# Fitting a minibinder to an acidic helix and its neighbouring loop

This site on a putative transcriptional regulator from Burkholderiales poses a mixed chemical problem. A long helix carries aromatic and other nonpolar side chains among many acidic ones, then gives way to a loop. A binder has to cover the oily surface without stranding the nearby charges and backbone groups.

Target sequence: MSTTTIRLEDDMKARVSEAAARAGKTSHAFIRDAIAESVEQAEFDAEMDRICEERWAEFLKTGEAIPFDEVKTYLDAKVAGKPAVRPKPRKILE

Starting minibinder, 85 residues: GEEEEEEKAYSEFLEELREEIMQSPAFKKRVRKAKEEAPEGEDPAEVEERAAQKAMRKVMGLLAKKAKEAGILVVYPVFSFLLAQ

In silico complex, binder last:
Amino acid sequence: MSTTTIRLEDDMKARVSEAAARAGKTSHAFIRDAIAESVEQAEFDAEMDRICEERWAEFLKTGEAIPFDEVKTYLDAKVAGKPAVRPKPRKILE
Amino acid sequence: GEEEEEEKAYSEFLEELREEIMQSPAFKKRVRKAKEEAPEGEDPAEVEERAAQKAMRKVMGLLAKKAKEAGILVVYPVFSFLLAQ
């Protein structure tokens, strides 16, 4: 186990103390938990980004696409509960 | 026909995506934590399924963002997923 020191502005330090008290935690526990949660979220986001990049690259190999404006128009209609015709992919990316 | 083949390709895409997410170390850690925090009596398989659906929606949202930045949407499986939202 090692220690890392972080400087906090006086305003932020006070806000952390108050928030920790509301949560029934010491300031130390509150900070530790917040850091752990932030790191875990960042790791999850990075893996989802990697999966996205892999799928995007694979999609580009097919060369099939739908213009984004057509997709947006369709999705906006579906969200509004209106009937809409699903656009079809076509070869547009040699 | 052609619409039936597109739905089959979409289903296959979703299954492949789901499996890749399920194998991700960070996803496994997130699911384990969610199961530990779940209300007593909740089915662990249902907790995992909800987590998988959320992760799939996140990846599909990232793909939609890339499509918006590129000015096109690449491949109908991404498009069909956005429709389900």

All structures and binding changes here are computed predictions, not experimental observations.

At the start, binder helix 3 lies along the target from Phe44 to Trp56, helices 1 and 2 supply salt bridges, and a loop leads into helix 4 near target Ile66 and Val71. Each step mutates the working design, the best so far, and is compared with it.

## Step 1: A67V

Binder Ala67, in helix 3, rests against target Trp56. In the A67V variant, predicted recognition of the target is poorer. The binder sits differently, and valine finds no lasting contact, suggesting that a branched side chain fits badly here. Alanine stays.

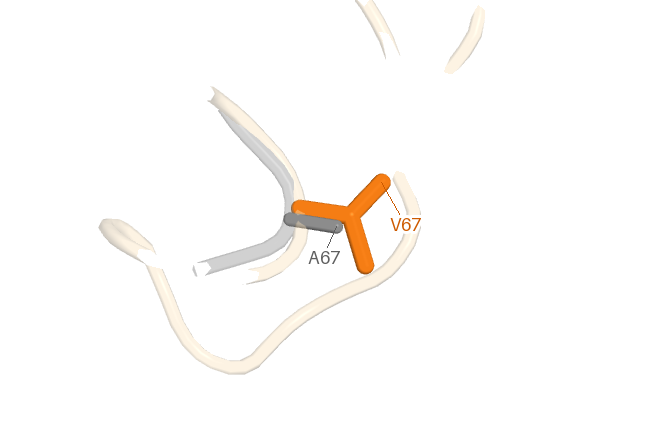
A67V with the old binder overlaid on the new pose: the old side chain is gray and the new orange, while target residues, blue in close-ups, are too distant to appear. The close-ups each come from a single predicted structure, whose polar contacts are dashed; the discussion ignores those that don't recur across predictions.

## Step 2: F13L, R30L and A55W

Binder Phe13 (helix 1) touches target Arg55. Binder Arg30 (helix 2) hydrogen-bonds to target Gln41 and, like Ala55 (helix 3), contacts target Phe44. Predicted affinity is severely compromised, and the set is dropped. No reliable complex emerges; crowding by tryptophan and loss of the arginine's hydrogen bond are both possible causes.

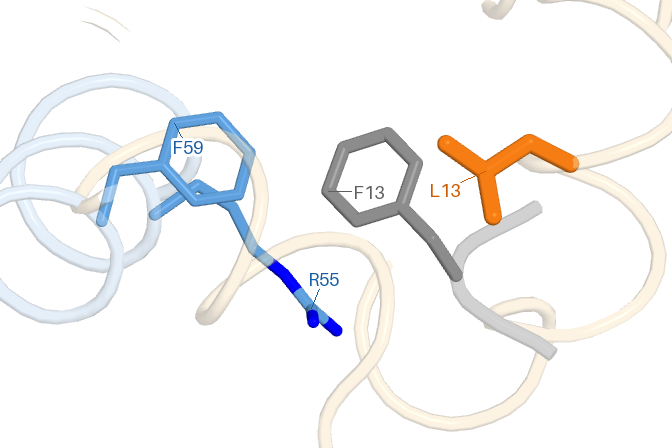
F13L, overlaid on the earlier pose, with target Arg55 and Phe59.

## Step 3: A26I and A70D

Binder Ala26 (helix 2) meets target Phe44 and Glu47, while Ala70 (helix 3) touches target Trp56. The variant is predicted to bind far worse and is discarded. It cannot be placed with confidence. Isoleucine may be too bulky, or aspartate poorly suited to an aromatic neighbour.

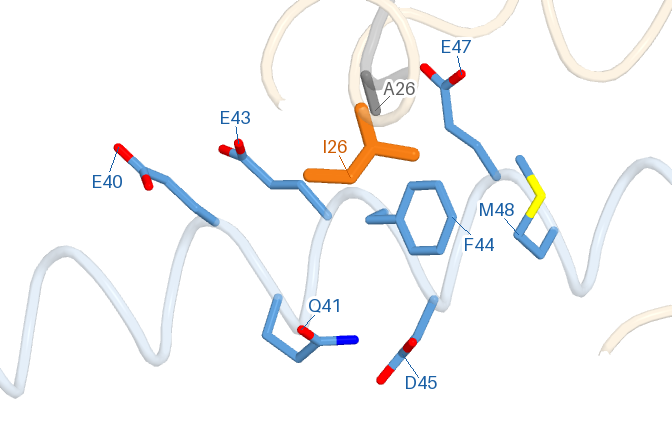
A26I, overlaid on the earlier pose, near target Glu43, Phe44, Glu47 and Met48.

## Step 4: K66N

Binder Lys66, in helix 3, lies along target Cys52 and Trp56 and forms a salt bridge with Glu53. Modelled recognition is much poorer with K66N, so lysine stays. No dependable pose results. Short, neutral asparagine probably replaces neither lysine's charge nor its hydrocarbon stem.

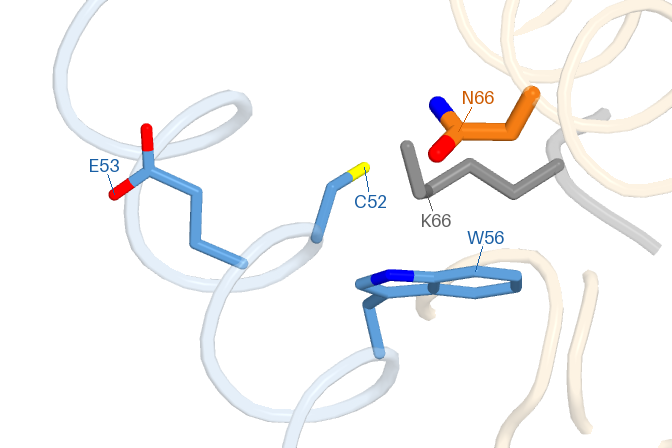
K66N beside target Cys52, Glu53 and Trp56.

## Step 5: S24Y and K66M

Binder Ser24, in the loop after helix 1, hydrogen-bonds to target Glu47, and binder Lys66 pairs with target Glu53. Computed affinity is heavily compromised, and neither mutation is kept. The binding geometry is uncertain. Methionine retains length without charge, hinting that the salt bridge matters, though tyrosine could also be responsible.

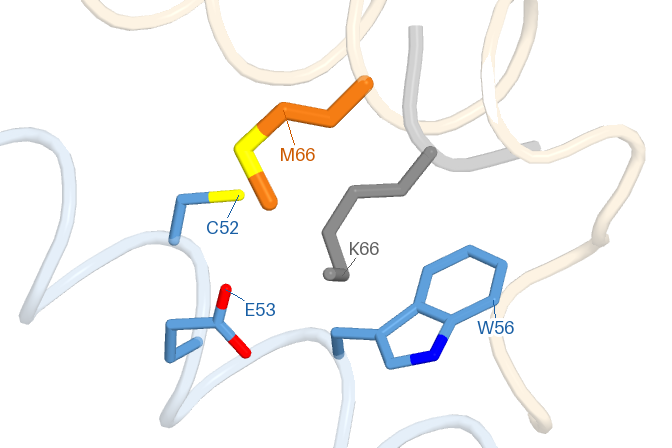
K66M, overlaid on the earlier pose, with target Cys52, Glu53 and Trp56.

## Step 6: A51V

Binder Ala51, in helix 3, makes no persistent target contact. The A51V variant is expected to bind better and becomes the working design.

Valine also stays off the target. Elsewhere, binder Ile21 reaches target Ile51, binder Lys29 and Arg30 pair with target Glu43 and Glu40 respectively, and binder Phe27 leaves target Phe44. The benefit seems indirect, perhaps through packing between the binder's helices.

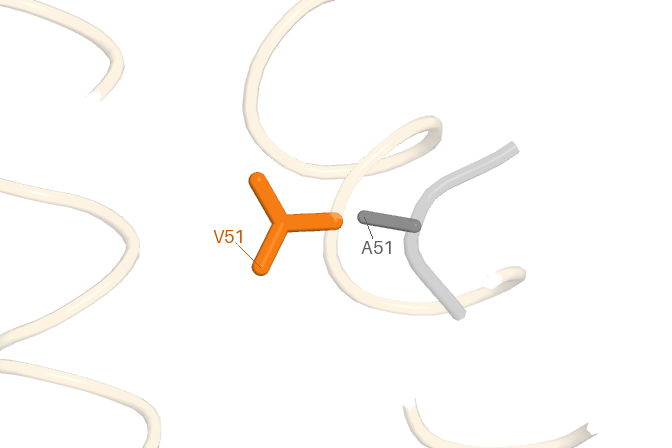
A51V, with no target residue near enough to draw.

## Step 7: L73V and V75P

In the binder loop after helix 3, Leu73 touches target Phe68 and Val71 and shares a backbone hydrogen bond with Ile66. Binder Val75 contacts target Glu64 through Ile66, plus Pro89. Predicted recognition is better, and both mutations carry forward.

Binder Val73 now meets target Ala65 and Ile92, and Pro75 covers target Trp56 and Phe59. Binder Ile72 and Val74 pair with the backbone of target Phe68 and Ile66. The loop appears to slip by one residue into a more favorable alignment.

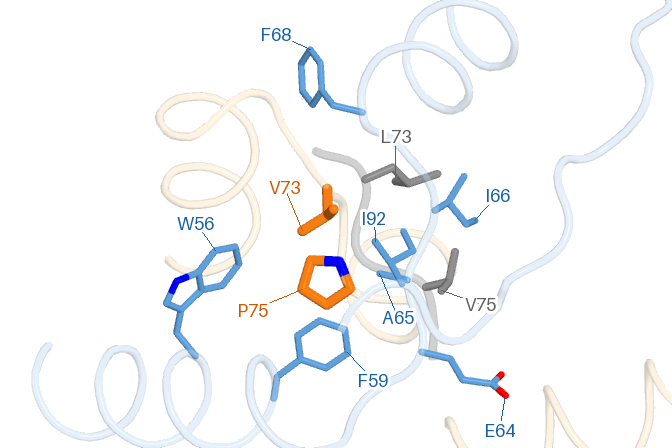
L73V and V75P, with the old binder overlaid on the new pose, near target Trp56, Phe59, Ala65, Ile66 and Ile92.

## Step 8: E6R and Y76A

Binder Glu6 (helix 1) and Tyr76 (helix 4) both touch target Pro89. The tyrosine also hydrogen-bonds to target Arg86 and, backbone to backbone, Glu64. Predicted affinity is compromised, so the pair is dropped.

Arginine forms a salt bridge with target Glu64, while alanine keeps the backbone bond but loses Arg86. That loss, or the added positive charge in this area, may outweigh the gain.

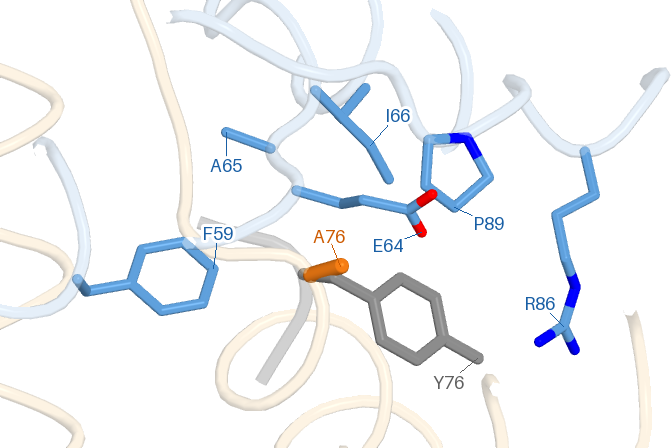
Y76A with target Glu64, Arg86 and Pro89.

## Step 9: E20L and A55V

Binder Glu20, in helix 1, pairs with target Arg50 and Arg55 and touches Ile51, close to the like-charged Glu54. Binder Ala55 faces target Phe44. The variant binds far worse in the prediction and is set aside. Its placement is unresolved; lost salt bridges or crowding at the phenylalanine could explain the result.

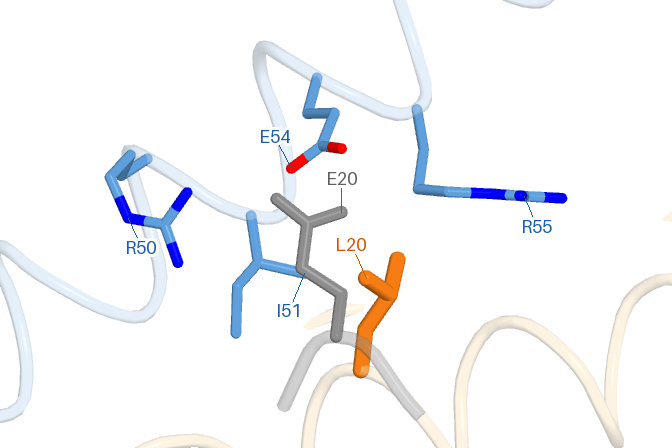
E20L among target Arg50, Ile51, Glu54 and Arg55.

## Step 10: E2D, E6D, K29R and Y76P

Binder Glu2 (helix 1) and Lys29 (helix 2) only graze target Lys88 and Glu43, respectively. Binder Glu6 and Tyr76 contact target Pro89, with the tyrosine also bonded to Glu64 and Arg86. Computed recognition is better, and all four mutations join the working design.

Binder Asp2, Asp6 and Arg29 form salt bridges with target Lys88, Arg86 and Glu43, respectively. Proline still touches target Pro89 but gives up tyrosine's hydrogen bonds. Better charge pairing plausibly compensates, although no single mutation can be credited.

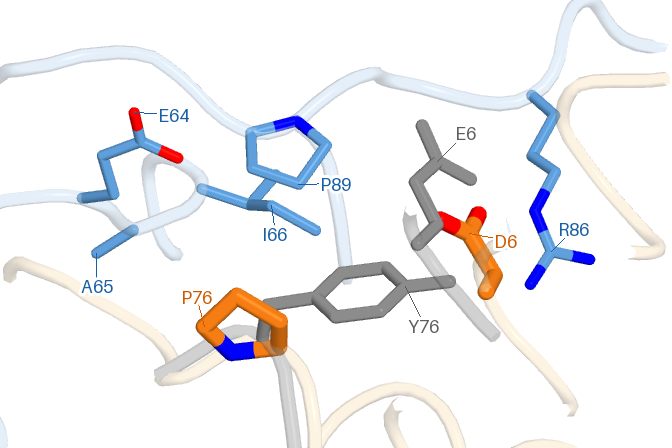
Y76P and E6D near target Glu64, Arg86 and Pro89.

## Step 11: A26S, A55L, F79Y and L83F

Binder Ala26 and Ala55 touch target Glu47 and Phe44, respectively. In helix 4, Phe79 nestles among target Ile66, Val71, Tyr74, Arg86 and Pro87, and binder Leu83 meets target Tyr74 and Leu75. Modelled affinity is badly compromised, and nothing is kept.

Serine adds hydrogen bonding to target Glu47 and leucine reaches Met48, but both new aromatic residues disengage. Losing helix 4's packing probably outweighs those gains.

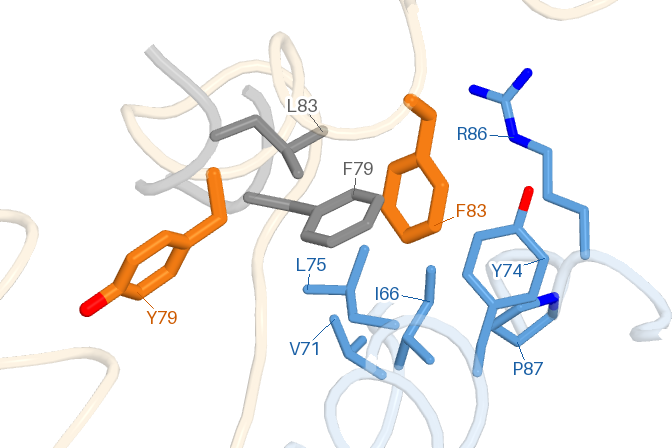
F79Y and L83F with target Ile66, Val71, Tyr74 and Leu75.

## Step 12: A55F, L63I, A67L and K68S

Along binder helix 3, Ala55 touches target Phe44; Leu63 spans target Cys52, Arg55 and Trp56; Ala67 meets target Trp56; and Lys68 contacts target Phe68. The variant is predicted to bind much worse and is rejected. No convincing pose appears. Enlarging both alanines may hold the helices apart, though the other mutations could contribute.

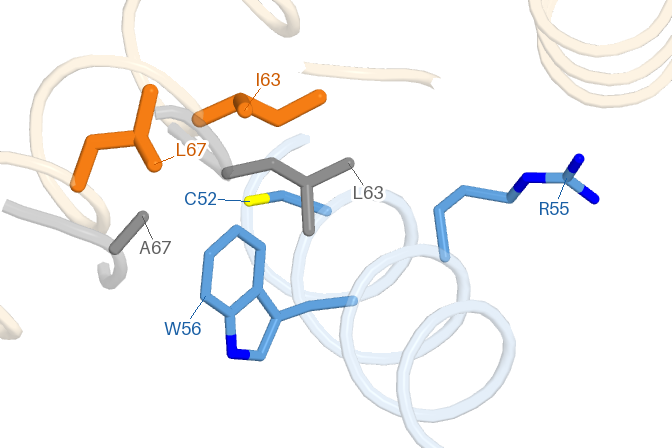
L63I and A67L beside target Cys52, Arg55 and Trp56.

## Step 13: I72F

Binder Ile72, in the loop, shares a backbone hydrogen bond with target Phe68. With I72F, predicted recognition is poorer, so isoleucine stays. The bond survives, binder Ala70 and Val73 reach target Trp56, and binder Ile21 loses target Met48. These contacts do not clearly explain the decline.

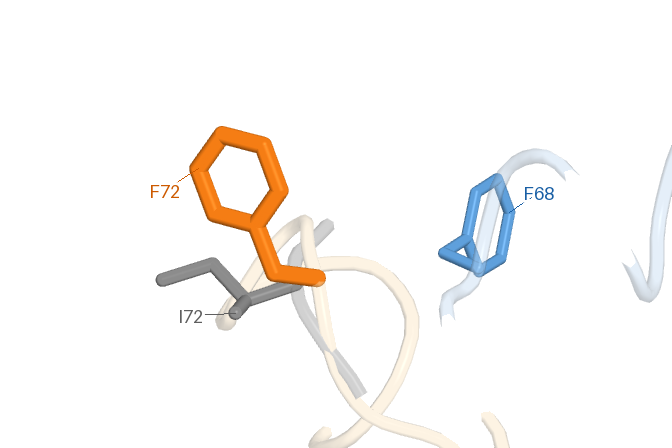
I72F next to target Phe68.

## Step 14: V74A

Binder Val74 pairs with the backbone of target Ile66 and touches Phe68 and Val71. Expected affinity is compromised, and V74A is dropped. Alanine contacts target Phe59 instead, while binder Gly71 bonds to target Phe68. The loop seems to realign, with a methyl group perhaps too small to pack well there.

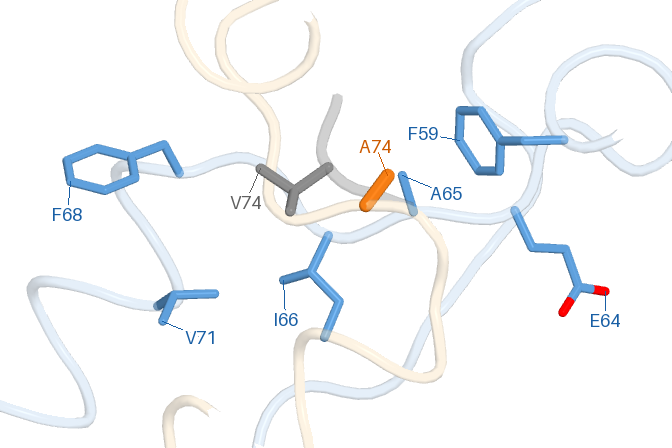
V74A with target Phe59, Ile66, Phe68 and Val71.

## Step 15: E20D, I72F and V74P

Binder Glu20 bridges target Arg50 and Arg55, while binder Ile72 and Val74 hold the target backbone at Phe68 and Ile66. The variant is computed to bind about as well, leaving the working design unchanged.

Aspartate keeps target Arg55 and Ile51, losing both Arg50 and the close approach to Glu54. The loop mutations exchange backbone bonds for packing: phenylalanine on target Trp56, Leu60, Ala65 and Ile92, and proline on Trp56 and Phe59. Gains and losses apparently cancel.

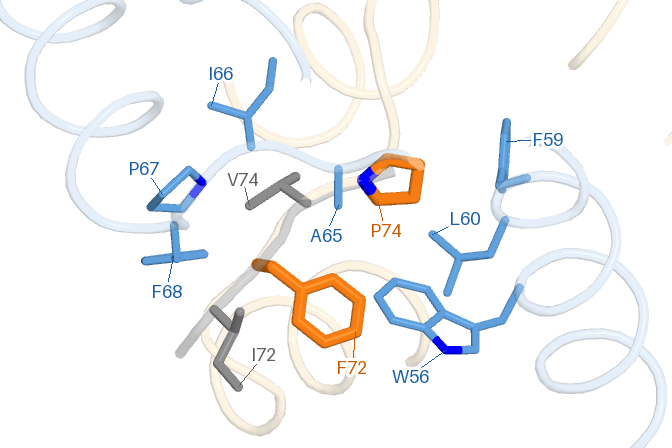
I72F and V74P near target Trp56, Phe59, Leu60 and Ala65.

## Step 16: E20D, V74P and F81I

Binder Glu20 again starts against target Arg50 and Arg55, and Val74 against target Ile66, Phe68 and Val71. Binder Phe81, in helix 4, has no regular target partner. Predicted recognition is better, and this becomes the working design.

Aspartate retains target Arg55, proline covers Trp56, Phe59 and Leu60, and isoleucine stays off the interface. Binder Val73 now holds the backbone of target Ile66, while binder Asp2 and Glu3 pair with target Arg86 and Lys78. The advantage over step 15 could come from keeping binder Ile72, from an indirect effect of F81I, or both.

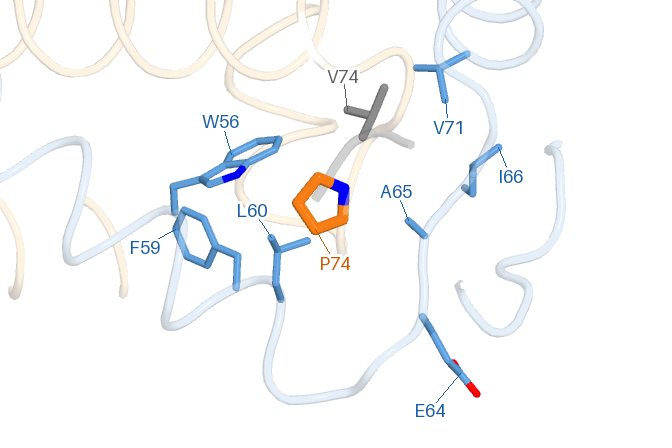
V74P with target Trp56, Phe59, Leu60 and Ile66.

## Step 17: P75A

Binder Pro75, in the loop, now rests on target Thr62. Predicted affinity is essentially unaltered by P75A, and proline is retained. Alanine touches target Phe59, and the salt bridges from binder Asp2 and Glu3 disappear. Neither these bridges nor the proline ring seems essential in this setting.

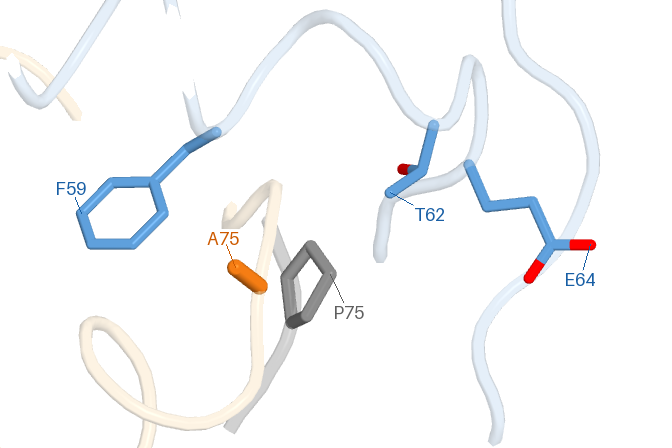
P75A near target Phe59, Thr62 and Glu64.

## Step 18: I21W, R30Y, V59W and P74R

Binder Ile21 (helix 1) brushes target Met48 and Ile51, which Val59 (helix 3) covers along with Cys52. Binder Arg30 engages target Glu40, Gln41 and Phe44, and Pro74 covers target Trp56, Phe59 and Leu60. The variant is expected to bind far worse and is discarded.

The binder shifts, and its Trp21 and Arg74 lack stable contacts. Tyrosine keeps target Gln41 and Phe44 but loses the salt bridge, while binder Trp59 loses target Cys52. Excess central bulk and lost loop packing are both plausible causes.

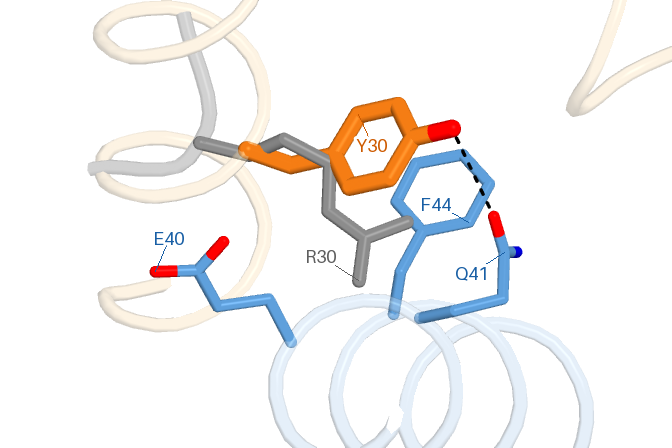
R30Y, with the old binder overlaid on the new pose, beside target Glu40, Gln41 and Phe44.

## Step 19: A26S, A70L, I72W and V73H

Binder Ala26 touches target Glu47, Ala70 meets target Trp56, and Ile72 contacts target Trp56 and Ala65. Binder Val73 bonds to target Ile66 and leans on Phe68 and Val71. Modelled recognition is poorer, so the working design stands.

Serine hydrogen-bonds to target Glu47 and leucine keeps Trp56. Tryptophan leaves target Trp56 for Ala65 through Pro67 and Ile92, and histidine keeps the backbone bond but loses Phe68. Binder Val59, Leu63 and Pro74 also shed contacts, suggesting looser central packing.

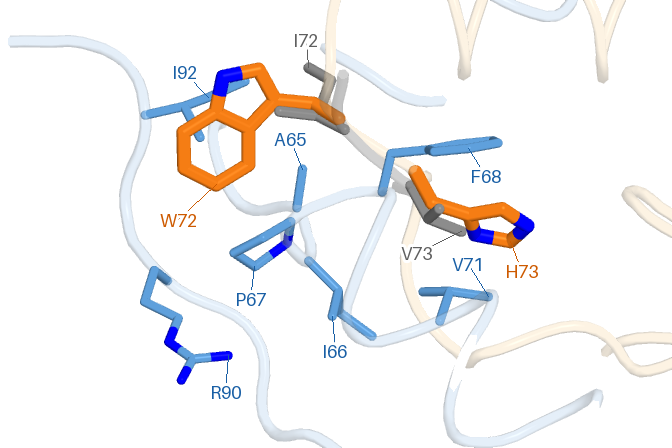
I72W and V73H with target Ala65, Ile66, Pro67, Phe68, Val71 and Ile92.

## The resulting design

The best design comes from step 16 and is predicted to bind far better than the start. It carries E2D, E6D, E20D, K29R, A51V, L73V, V74P, V75P, Y76P and F81I.

Final sequence: GDEEEDEKAYSEFLEELREDIMQSPAFKRRVRKAKEEAPEGEDPAEVEERVAQKAMRKVMGLLAKKAKEAGIVPPPPVFSILLAQ

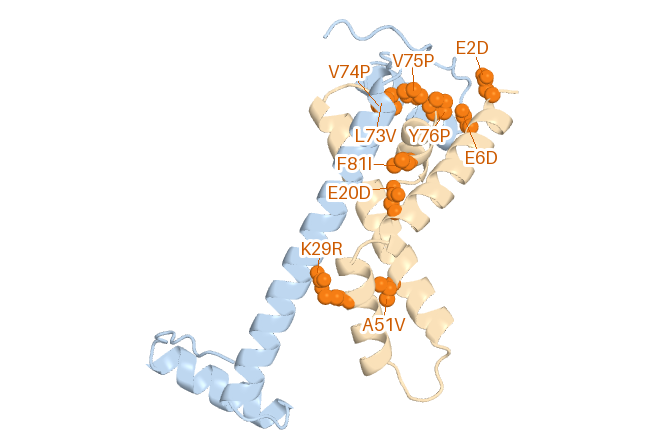
The final complex, with the target pale blue, the binder pale orange and side chains that differ from the start as orange spheres.

## What this target wants

The predictions favor a nonpolar centre, with binder Val59, Leu62 and Leu63 covering the target helix from Met48 to Phe59. Alongside, they favor a long, positive Lys66 and small side chains at binder positions 67 and 55. Every enlargement of those alanines fares worse, although position 55 never changes alone. Away from the interface, valine is preferred to alanine at binder position 51.

Around the edge, the predictions favor complementary charges: binder Arg29, Arg30 and Lys58 opposite target Glu43, Glu40 and Asp45, binder Glu16 and Asp20 opposite target Arg55, and an acidic start to helix 1 near target Arg86.

The favored loop pairs its backbone with target Ile66 and Phe68 and supplies compact nonpolar side chains through binder Ile72, Val73 and Pro74. Binder Phe79 and Leu83 extend that packing toward target Leu75.

The changes to avoid, by these predictions, are removing the charge at binder position 66, placing aromatics at 72, trimming 74 to alanine and, on evidence from combined mutations only, enlarging 59, 79 or 83.